# Reviewing a minibinder against a CHRD domain-containing protein

The target is a CHRD domain-containing protein from unclassified Oxalobacteraceae, and the sequence shown may be just one domain of it.

Target sequence: MKMGIINQRFGLPWITACVAASLFAVSSGSIAQDAGKRDATEKSESAERSGKSGKSDDDTVTARLSGDKEVPPVQTNGSGQSTIKVDENGSVSGKVTVDNFTPTAAHIHQGPPDKAGPVIIPLNKTSKNTFSVPAKTKLTDDQFAAFKDGNLYINVHSKKYPGGEVRAQMKP

Starting binder, 81 residues: QLPLDRPLSEADLREAYEEFRREFEANAGDISEEDYRDIAEILETLREKVERGPADENEAVRIQYIYAVLRDMLARALARR

In silico complex, binder last:
């Protein structure tokens, strides 16, 4: 009996791609190596400014998640609000918070508004009803192009709706 | 070099279900009862979908990413131990 085939397909890039993105972003310590020649002293002054106003108190809602945006639509009283944003260099930050249901997981997916699509970024559960983008998360070039086309979405899952209870497309 | 991966076949989805189910049960003693119950409930929903087969391409894709949900839940449950 031959069994090896399943393992190859099941271990496929769907899951690996999501994990790889989160694992990789953490250690950007290699970025510091550019410091070999820096005018870094001059840049530190601008960092002071951003450190003050750019702190996590940016509560700007960038998307509102609802069940009617799911594919197929979900009838629920649950809702969500997202502050997740993508910078011009493809860096991703922010969080999603939900109300009126118990979330099990949250992800960023790639897909148009009328389709289900693969997970590209798993979010970290940072409180009972809040999931945050992992530190140093950055989109690939193809994912950034999908974002610009309106083809990334936020999805929050529950036990009752393991495929997702509330969803919103990410706006460019 | 093929970014256009298609949804897994029905046979592949069934094989993926059995592989995860075996992994989950092998780790059942290493997670809390609450985590076990949460994962098992989703896995039962997935079993029903896989046995019936996906109704369309959207459902096939959703079944595939429900595996990502389940793996994340199991990994977090194990990390809490």
């Amino acid at each position: 009996m031959k069994m090896g085939i399943i393992n190859q397909r099941f271990g496929l890039p769907w899951i690996t791609a999501c994990v790889a993105a989160s694992l990789f972003a953490v250690s950007s310590g290699s970025i510091a190596q550019d410091a070999g020649k820096r005018d870094a002293t001059e840049k530190s002054e601008s960092a002071e400014r951003s450190g003050k106003s750019g702190k996590s108190d940016d509560d700007t809602v960038t998307a509102r998640l609802s069940g009617d945006k799911e594919v197929p639509p979900v009838q629920t009283n649950g809702s969500g609000q997202s502050t997740i944003k993508v910078d011009e260099n493809g860096s991703v930050s922010g969080k999603v918070t939900v109300d009126n249901f118990t979330p099990t997981a949250a992800h960023i997916h790639q897909g148009p508004p009328d389709k289900a699509g693969p997970v590209i970024i798993p979010l970290n559960k940072t409180s009972k009803n809040t999931f945050s983008v992992p530190a140093k998360t950055k989109l690939t070039d193809d994912q950034f192009a999908a974002f610009k086309d309106g083809n990334l979405y936020i999805n929050v899952h529950s036990k009752k709706y393991p495929g997702g209870e509330v969803r919103a497309q990410m706006k460019p | 070099q093929l970014p256009l991966d298609r949804p897994l076949s029905e046979a592949d989805l069934r094989e993926a279900y059995e592989e995860f189910r075996r992994e989950f049960e092998a780790n059942a003693g290493d997670i809390s009862e609450e985590d076990y119950r949460d994962i098992a409930e989703i896995l039962e929903t997935l079993r029903e979908k896989v046995e019936r087969g996906p109704a369309d391409e959207n459902e096939a894709v959703r079944i595939q990413y429900i595996y990502a949900v389940l793996r994340d839940m199991l990994a977090r449950a194990l990390a809490r131990r």

The site combines target strands bearing H109 and H157 with loops around E70–P72, K115–G117 and K159–G163. In the starting design, the binder's third helix lies across this surface through N58, V61, R62, Y65, I66 and V69. Its second helix forms salt bridges from D38 and E41 to target K159, while its first meets the target's N-terminal stretch around R9 and F10.

All structures and changes in affinity described here come from computation, not measurement. Every substitution is in the binder, and each variant is built on the running best and compared with it.

## 1. E23->D

E23, in the first helix, has no consistent contact with the target. Shortening it to aspartate leaves predicted affinity about the same, so the starting design remains the running best. D23 packs against target F10, but the pose shifts, and binder D12 and E15 lose their contacts with target R9 and I6. The gain and losses may offset each other.

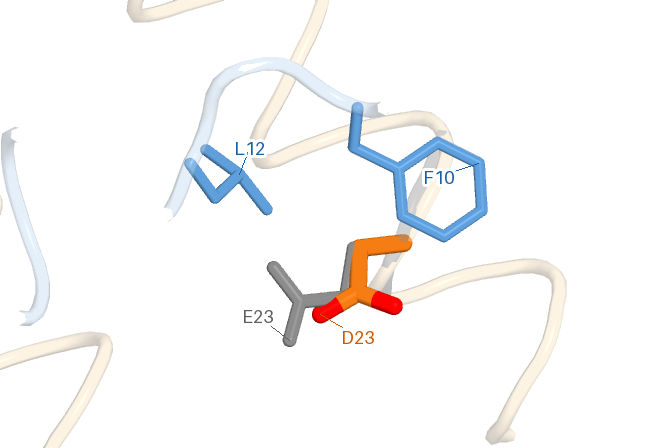
E23->D near target F10 and L12, with the old side chain gray, the new one orange and target residues blue. The close-ups each come from a single predicted structure, whose polar contacts are dashed; the text goes by what most predictions agree on, which may be fewer bonds.

## 2. L46->F

L46 sits in the second helix and makes no lasting target contact. With phenylalanine here, predicted affinity increases greatly, and the variant becomes the running best.

F46 does not engage the target either. In the shifted pose, binder Y65 gains a hydrogen bond to target H109, and both Y65 and N58 pack against target A116. Binder D12, E15 and I42 lose contacts with target R9, I6 and P162, respectively. The larger ring may alter packing within the binder and so seat the third helix better.

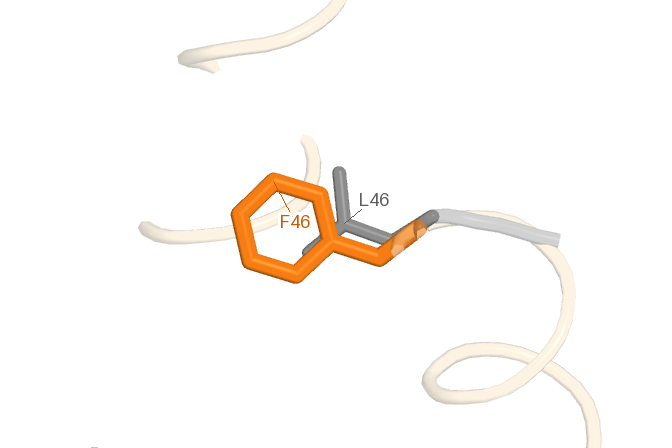
L46->F, with no target residue near enough to draw.

## 3. Y36->F

Y36, also in the second helix, has no regular partner on the target. Removing its hydroxyl makes no appreciable difference to predicted affinity, and tyrosine stays. F36 packs against target F10, a natural aromatic pairing that appears to add little here.

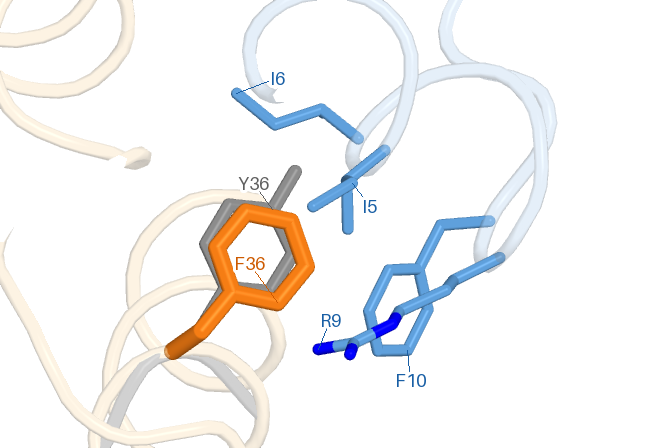
Y36->F beside target I5, I6, R9 and F10.

## 4. N58->D

N58, in the third helix, hydrogen-bonds to the backbone of target V71 and A116 and packs against A116. Predicted affinity decreases sharply with aspartate, which is discarded.

D58 only grazes target V71, D114, K115 and A116. Aspartate has nearly the shape of asparagine but lacks the amide NH2 that can donate to backbone carbonyls. Losing that donor, and placing a negative charge near target D114, probably explains the drop.

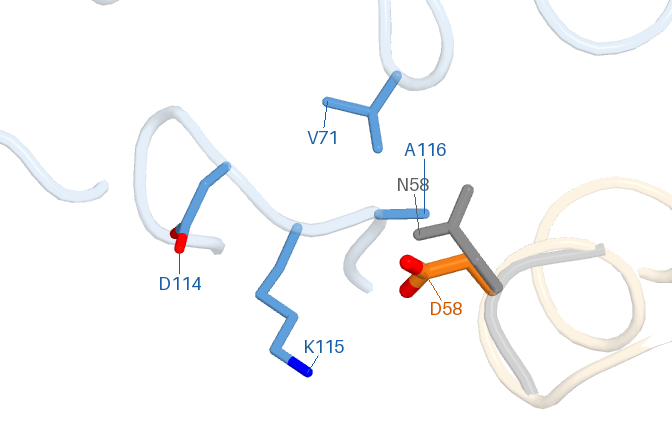
N58->D among target V71, D114, K115 and A116.

## 5. D5->N, L8->Y and V61->A

In the binder's N-terminal loop, D5 lightly brushes target P118 and V119, while L8 has no sustained contact. V61, in the third helix, packs against target A116 and G117. Together the substitutions increase predicted affinity, and all three enter the running best.

N5 and Y8 engage the target no more than their predecessors, and A61 still packs against A116. Binder R62 gains a hydrogen bond to the backbone of target G164, and binder R76 is no longer close to the like charge of target K125. A smaller residue at 61 may let the helix settle, but no substitution can be credited individually.

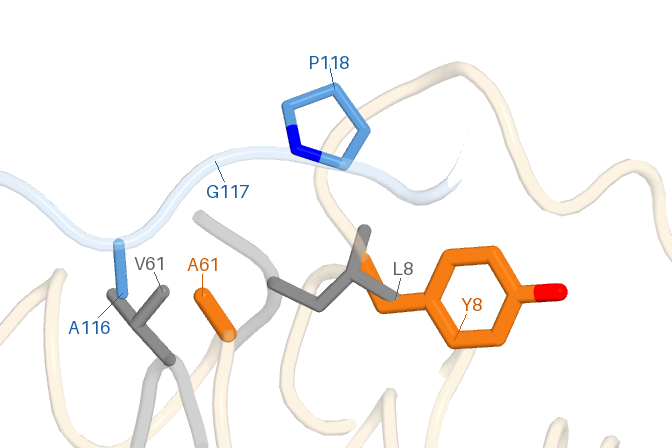
V61->A and L8->Y, shown with target A116, G117 and P118.

## 6. A26->L

A26, in the first helix, makes only glancing contact with target V19 and A20. Predicted affinity holds level with leucine, and the running best is unchanged. L26 finds no stable partner, so its extra hydrophobic surface seems to go unused.

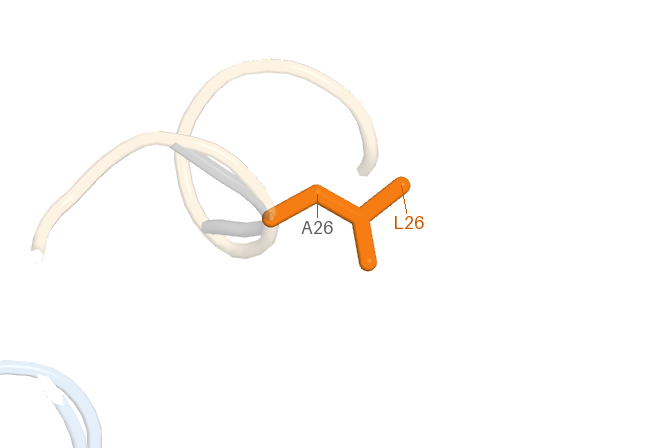
A26->L, with no target residue within drawing range.

## 7. Y65->A

Y65, in the middle of the third helix, hydrogen-bonds to target H109, Y153 and the backbone of G117. It also packs against target H109, A116, G117, H157 and G163. Cutting it back to alanine increases predicted affinity, giving a new running best.

A65 merely skims target H107, H109 and H157, but binder A61 now packs against target G117 and binder A68 against target V119. The tyrosine may have been propping the helix away from the surface. A residue with many contacts can still limit the fit of its neighbours.

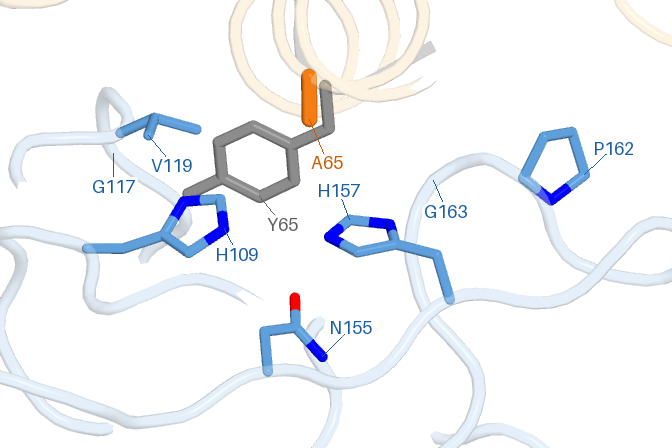
Y65->A amid target H109, G117, V119, N155, H157, P162 and G163.

## 8. E33->M

E33, in the second helix, has faint contact with target V26. Methionine brings no real change in predicted affinity and is not kept. M33 makes no persistent contact, suggesting that this position contributes little to the interface.

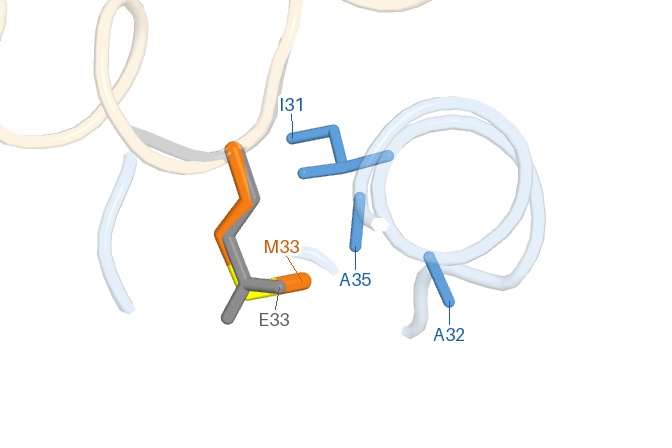
E33->M with target I31, A32 and A35.

## 9. M73->N

M73, late in the third helix, packs against target T104. Predicted affinity is essentially unchanged with asparagine, so methionine remains. N73 hydrogen-bonds to the backbone of T104, apparently trading packing for a polar contact of similar worth.

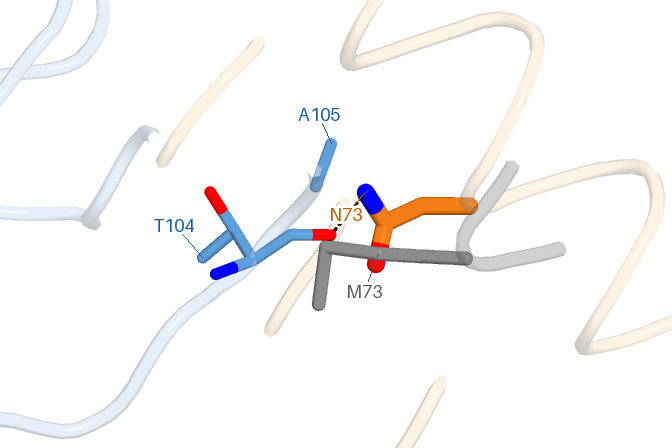
M73->N beside target T104 and A105.

## 10. R21->I, E33->L and N58->W

R21, in the first helix, has no steady partner, and E33 just reaches target V26. N58 packs against target V71 and hydrogen-bonds to the backbone of A116. This combination causes a large decrease in predicted affinity and is dropped.

I21 packs against target F10, L33 makes no reliable contact, and W58 rests on target K115 without the backbone hydrogen bond. Binder R62 gains packing on target P72 but loses its E70 salt bridge and V71 packing, while binder L4 leaves target V119. The bulky tryptophan plausibly displaces the helix, though its effect is not isolated.

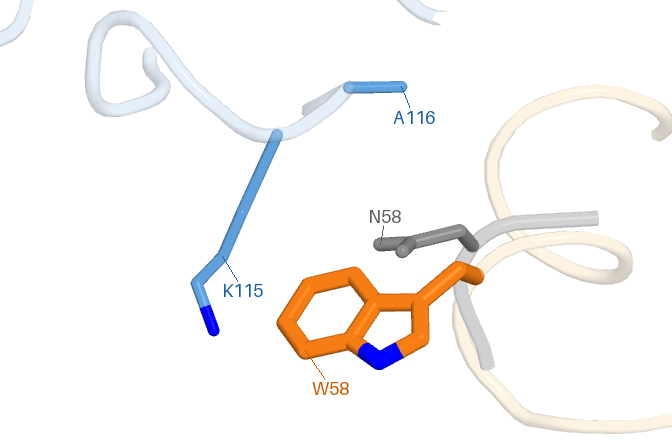
N58->W next to target K115 and A116.

## 11. L4->Y, E18->Q and E51->P

L4, in the N-terminal loop, packs against target V119. Neither E18 in the first helix nor E51 in the second has a consistent target contact. Predicted affinity decreases steeply, and the running best stands.

Y4 packs against target P118 instead, while Q18 and P51 remain off the interface. Binder R62 picks up target P72 but loses the E70 salt bridge and its packing against V71 and G163. Proline may distort the second helix, or tyrosine may push the binder out of position; this variant cannot distinguish them.

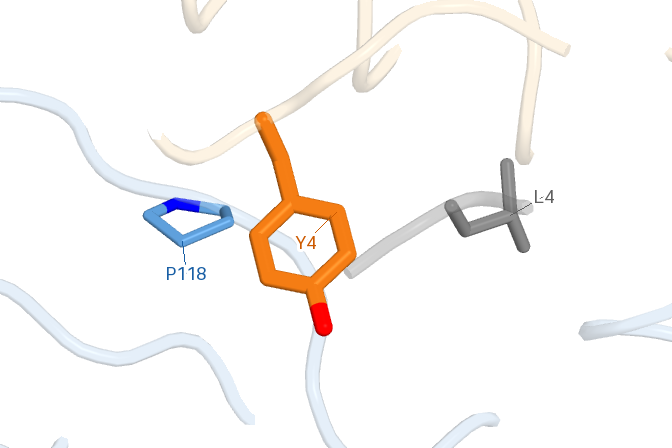
L4->Y beside target P118.

## 12. E51->R, R62->Q and A65->N

E51 lies away from the interface, and A65 sits lightly by target H107, H109 and H157. R62 forms a salt bridge with target E70, hydrogen-bonds to the backbone of V71 and G164, and packs against V71 and G163. The variant decreases predicted affinity and is set aside.

R51 stays clear of the target, and Q62 retains only the V71 hydrogen bond. N65 hydrogen-bonds to target H109 and the G117 backbone, yet binder L4 and A68 lose target V119, and binder N58 loses its packing on target V71. Both the missing charge at 62 and the added bulk at 65 could contribute.

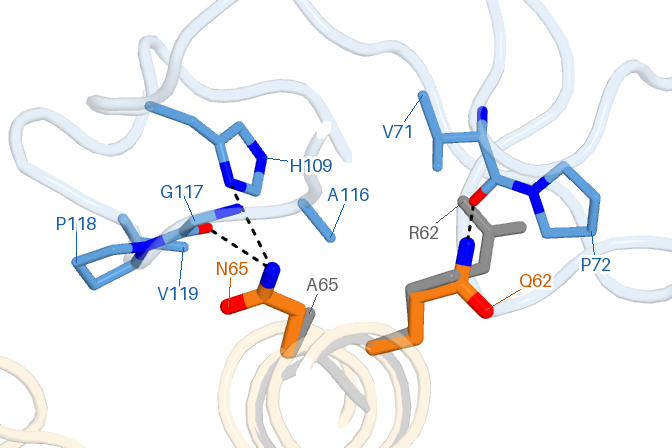
R62->Q and A65->N with target V71, P72, H109 and A116–V119.

## 13. E41->W, E51->F and N58->L

E41, in the second helix, packs against target K159 and forms a salt bridge with it. E51 has no regular contact, while N58 packs against target V71 and hydrogen-bonds to the A116 backbone. Predicted affinity decreases, so none of these substitutions carries forward.

W41 still packs against K159, L58 packs against target V71, K115 and A116, and F51 finds no partner. The salt bridge at 41 and hydrogen bond at 58 are both gone, and hydrophobic packing seems an inadequate replacement.

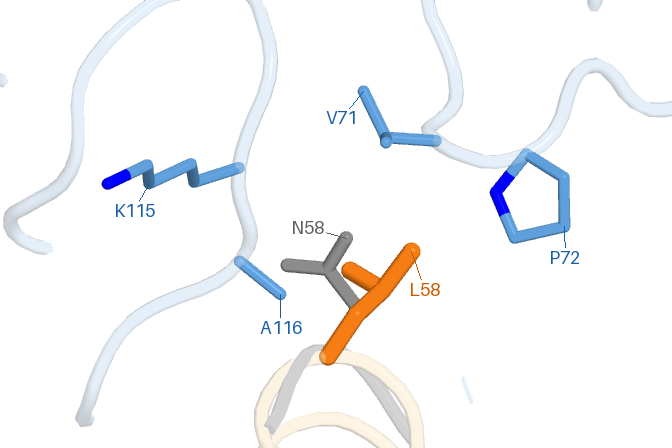
N58->L among target V71, P72, K115 and A116.

## 14. E51->V

E51, which does not engage the target, is now changed alone. Valine leaves predicted affinity roughly where it was and is not adopted. V51 also makes no lasting contact, though binder R62 gains packing on target P72. Losing this glutamate's charge is therefore unlikely to explain the earlier decreases, although proline or larger residues could have effects of their own.

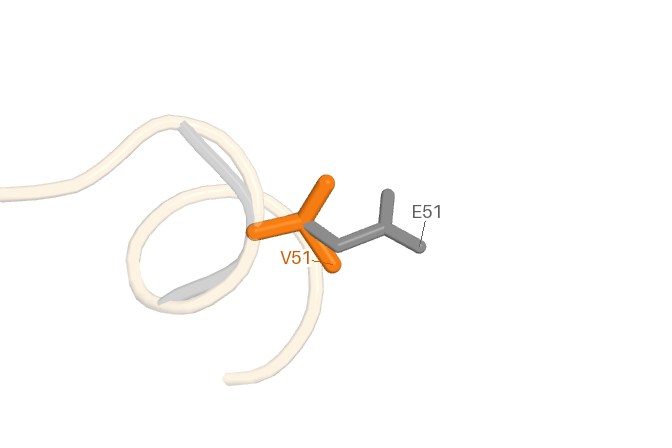
E51->V, with no target residue close enough to show.

## 15. T45->V

T45, in the second helix, grazes target P162. Predicted affinity is about equal with valine, and threonine stays. The similarly shaped V45 makes the same marginal contact, so the hydroxyl appears unimportant.

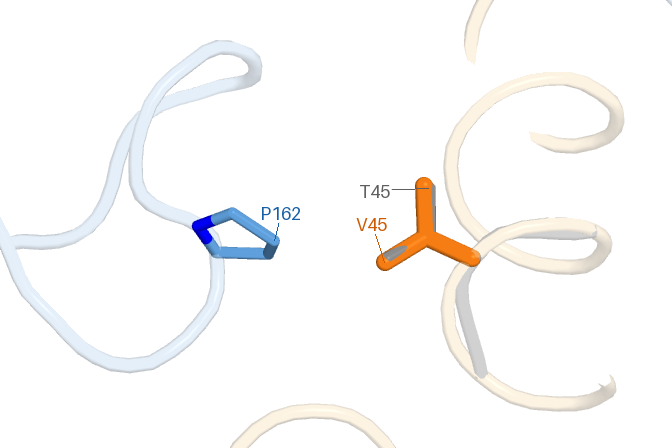
T45->V near target P162.

## 16. I66->V

I66, in the third helix, packs against target P162. Trimming it to valine has no clear effect on predicted affinity, and the running best keeps isoleucine. V66 still reaches P162, and binder R62 adds packing on target P72. Either branched hydrophobic residue seems sufficient against this proline.

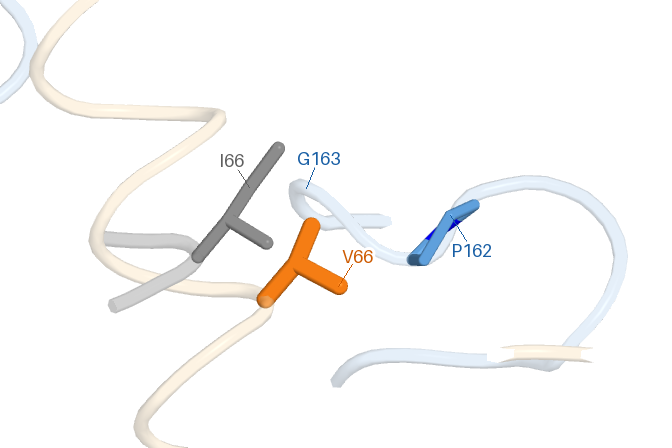
I66->V beside target P162 and G163.

## 17. N5->Y, R62->V and A65->K

N5 brushes target P118, V119 and I120. R62 pairs with target E70 and the backbone of V71 and G164, while A65 lies lightly against target H107, H109 and H157. Predicted affinity decreases markedly, and the variant is discarded.

The complex cannot be modelled with confidence, so no new contacts can be assigned. Valine cannot reproduce arginine's polar interactions, and lysine may crowd the space at 65, but these explanations remain tentative.

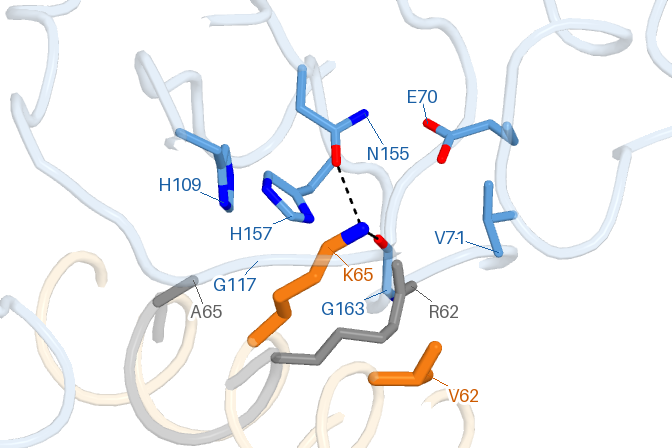
A65->K and R62->V with target E70, V71, H109, G117, N155, H157 and G163.

## The overall best design

The best design is variant 7, carrying D5->N, L8->Y, L46->F, V61->A and Y65->A. Its predicted affinity is far higher than that of the starting design, and its interface is modelled with confidence.

Final binder: QLPLNRPYSEADLREAYEEFRREFEANAGDISEEDYRDIAEILETFREKVERGPADENEAARIQAIYAVLRDMLARALARR

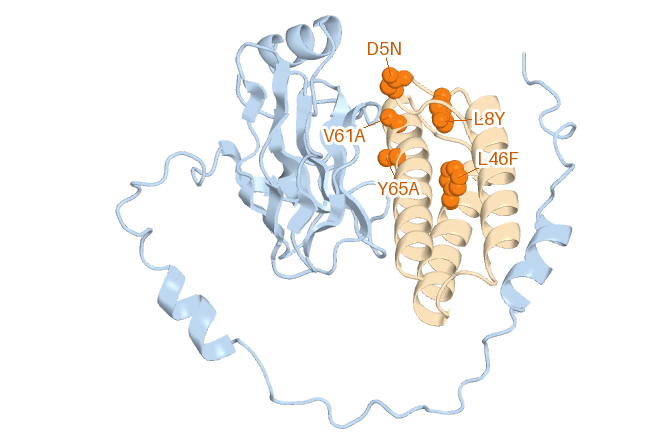
The whole final complex, with the target pale blue, the binder pale orange and side chains that differ from the start as orange spheres.

## What this target wants from a binder

The predictions favor a closely seated third helix anchored by polar side chains. Binder position 58 suits asparagine, which hydrogen-bonds to the target A116 backbone. Position 62 suits arginine, which reaches target E70 and the backbone of V71 and G164, although it was replaced only alongside other substitutions.

Small residues are favored along the same face: alanine at binder 65 and, with less direct evidence, at 61 and 68, against target A116, G117 and V119. Binder 66 accepts isoleucine or valine against target P162, and 73 accepts methionine or asparagine against target T104. Behind the interface, phenylalanine at binder 46 is strongly favored over leucine.

Other modelled contacts support this arrangement without having been tested singly. Binder D38 and E41 pair with target K159, binder L4 packs against target V119, and binder V69 against target A105 and H157. Binder D72 hydrogen-bonds to target H107, and binder R76 to the target T104 backbone.

The predictions argue against aspartate at binder 58 and tyrosine at 65. Combinations that put hydrophobic residues at 58, remove arginine from 62 while enlarging 65, or pair tyrosine at 4 with proline at 51 also fare poorly. Extra packing against target F10 shows no predicted benefit, so the better-supported priority is to preserve the polar anchors and leave the third helix room to lie close.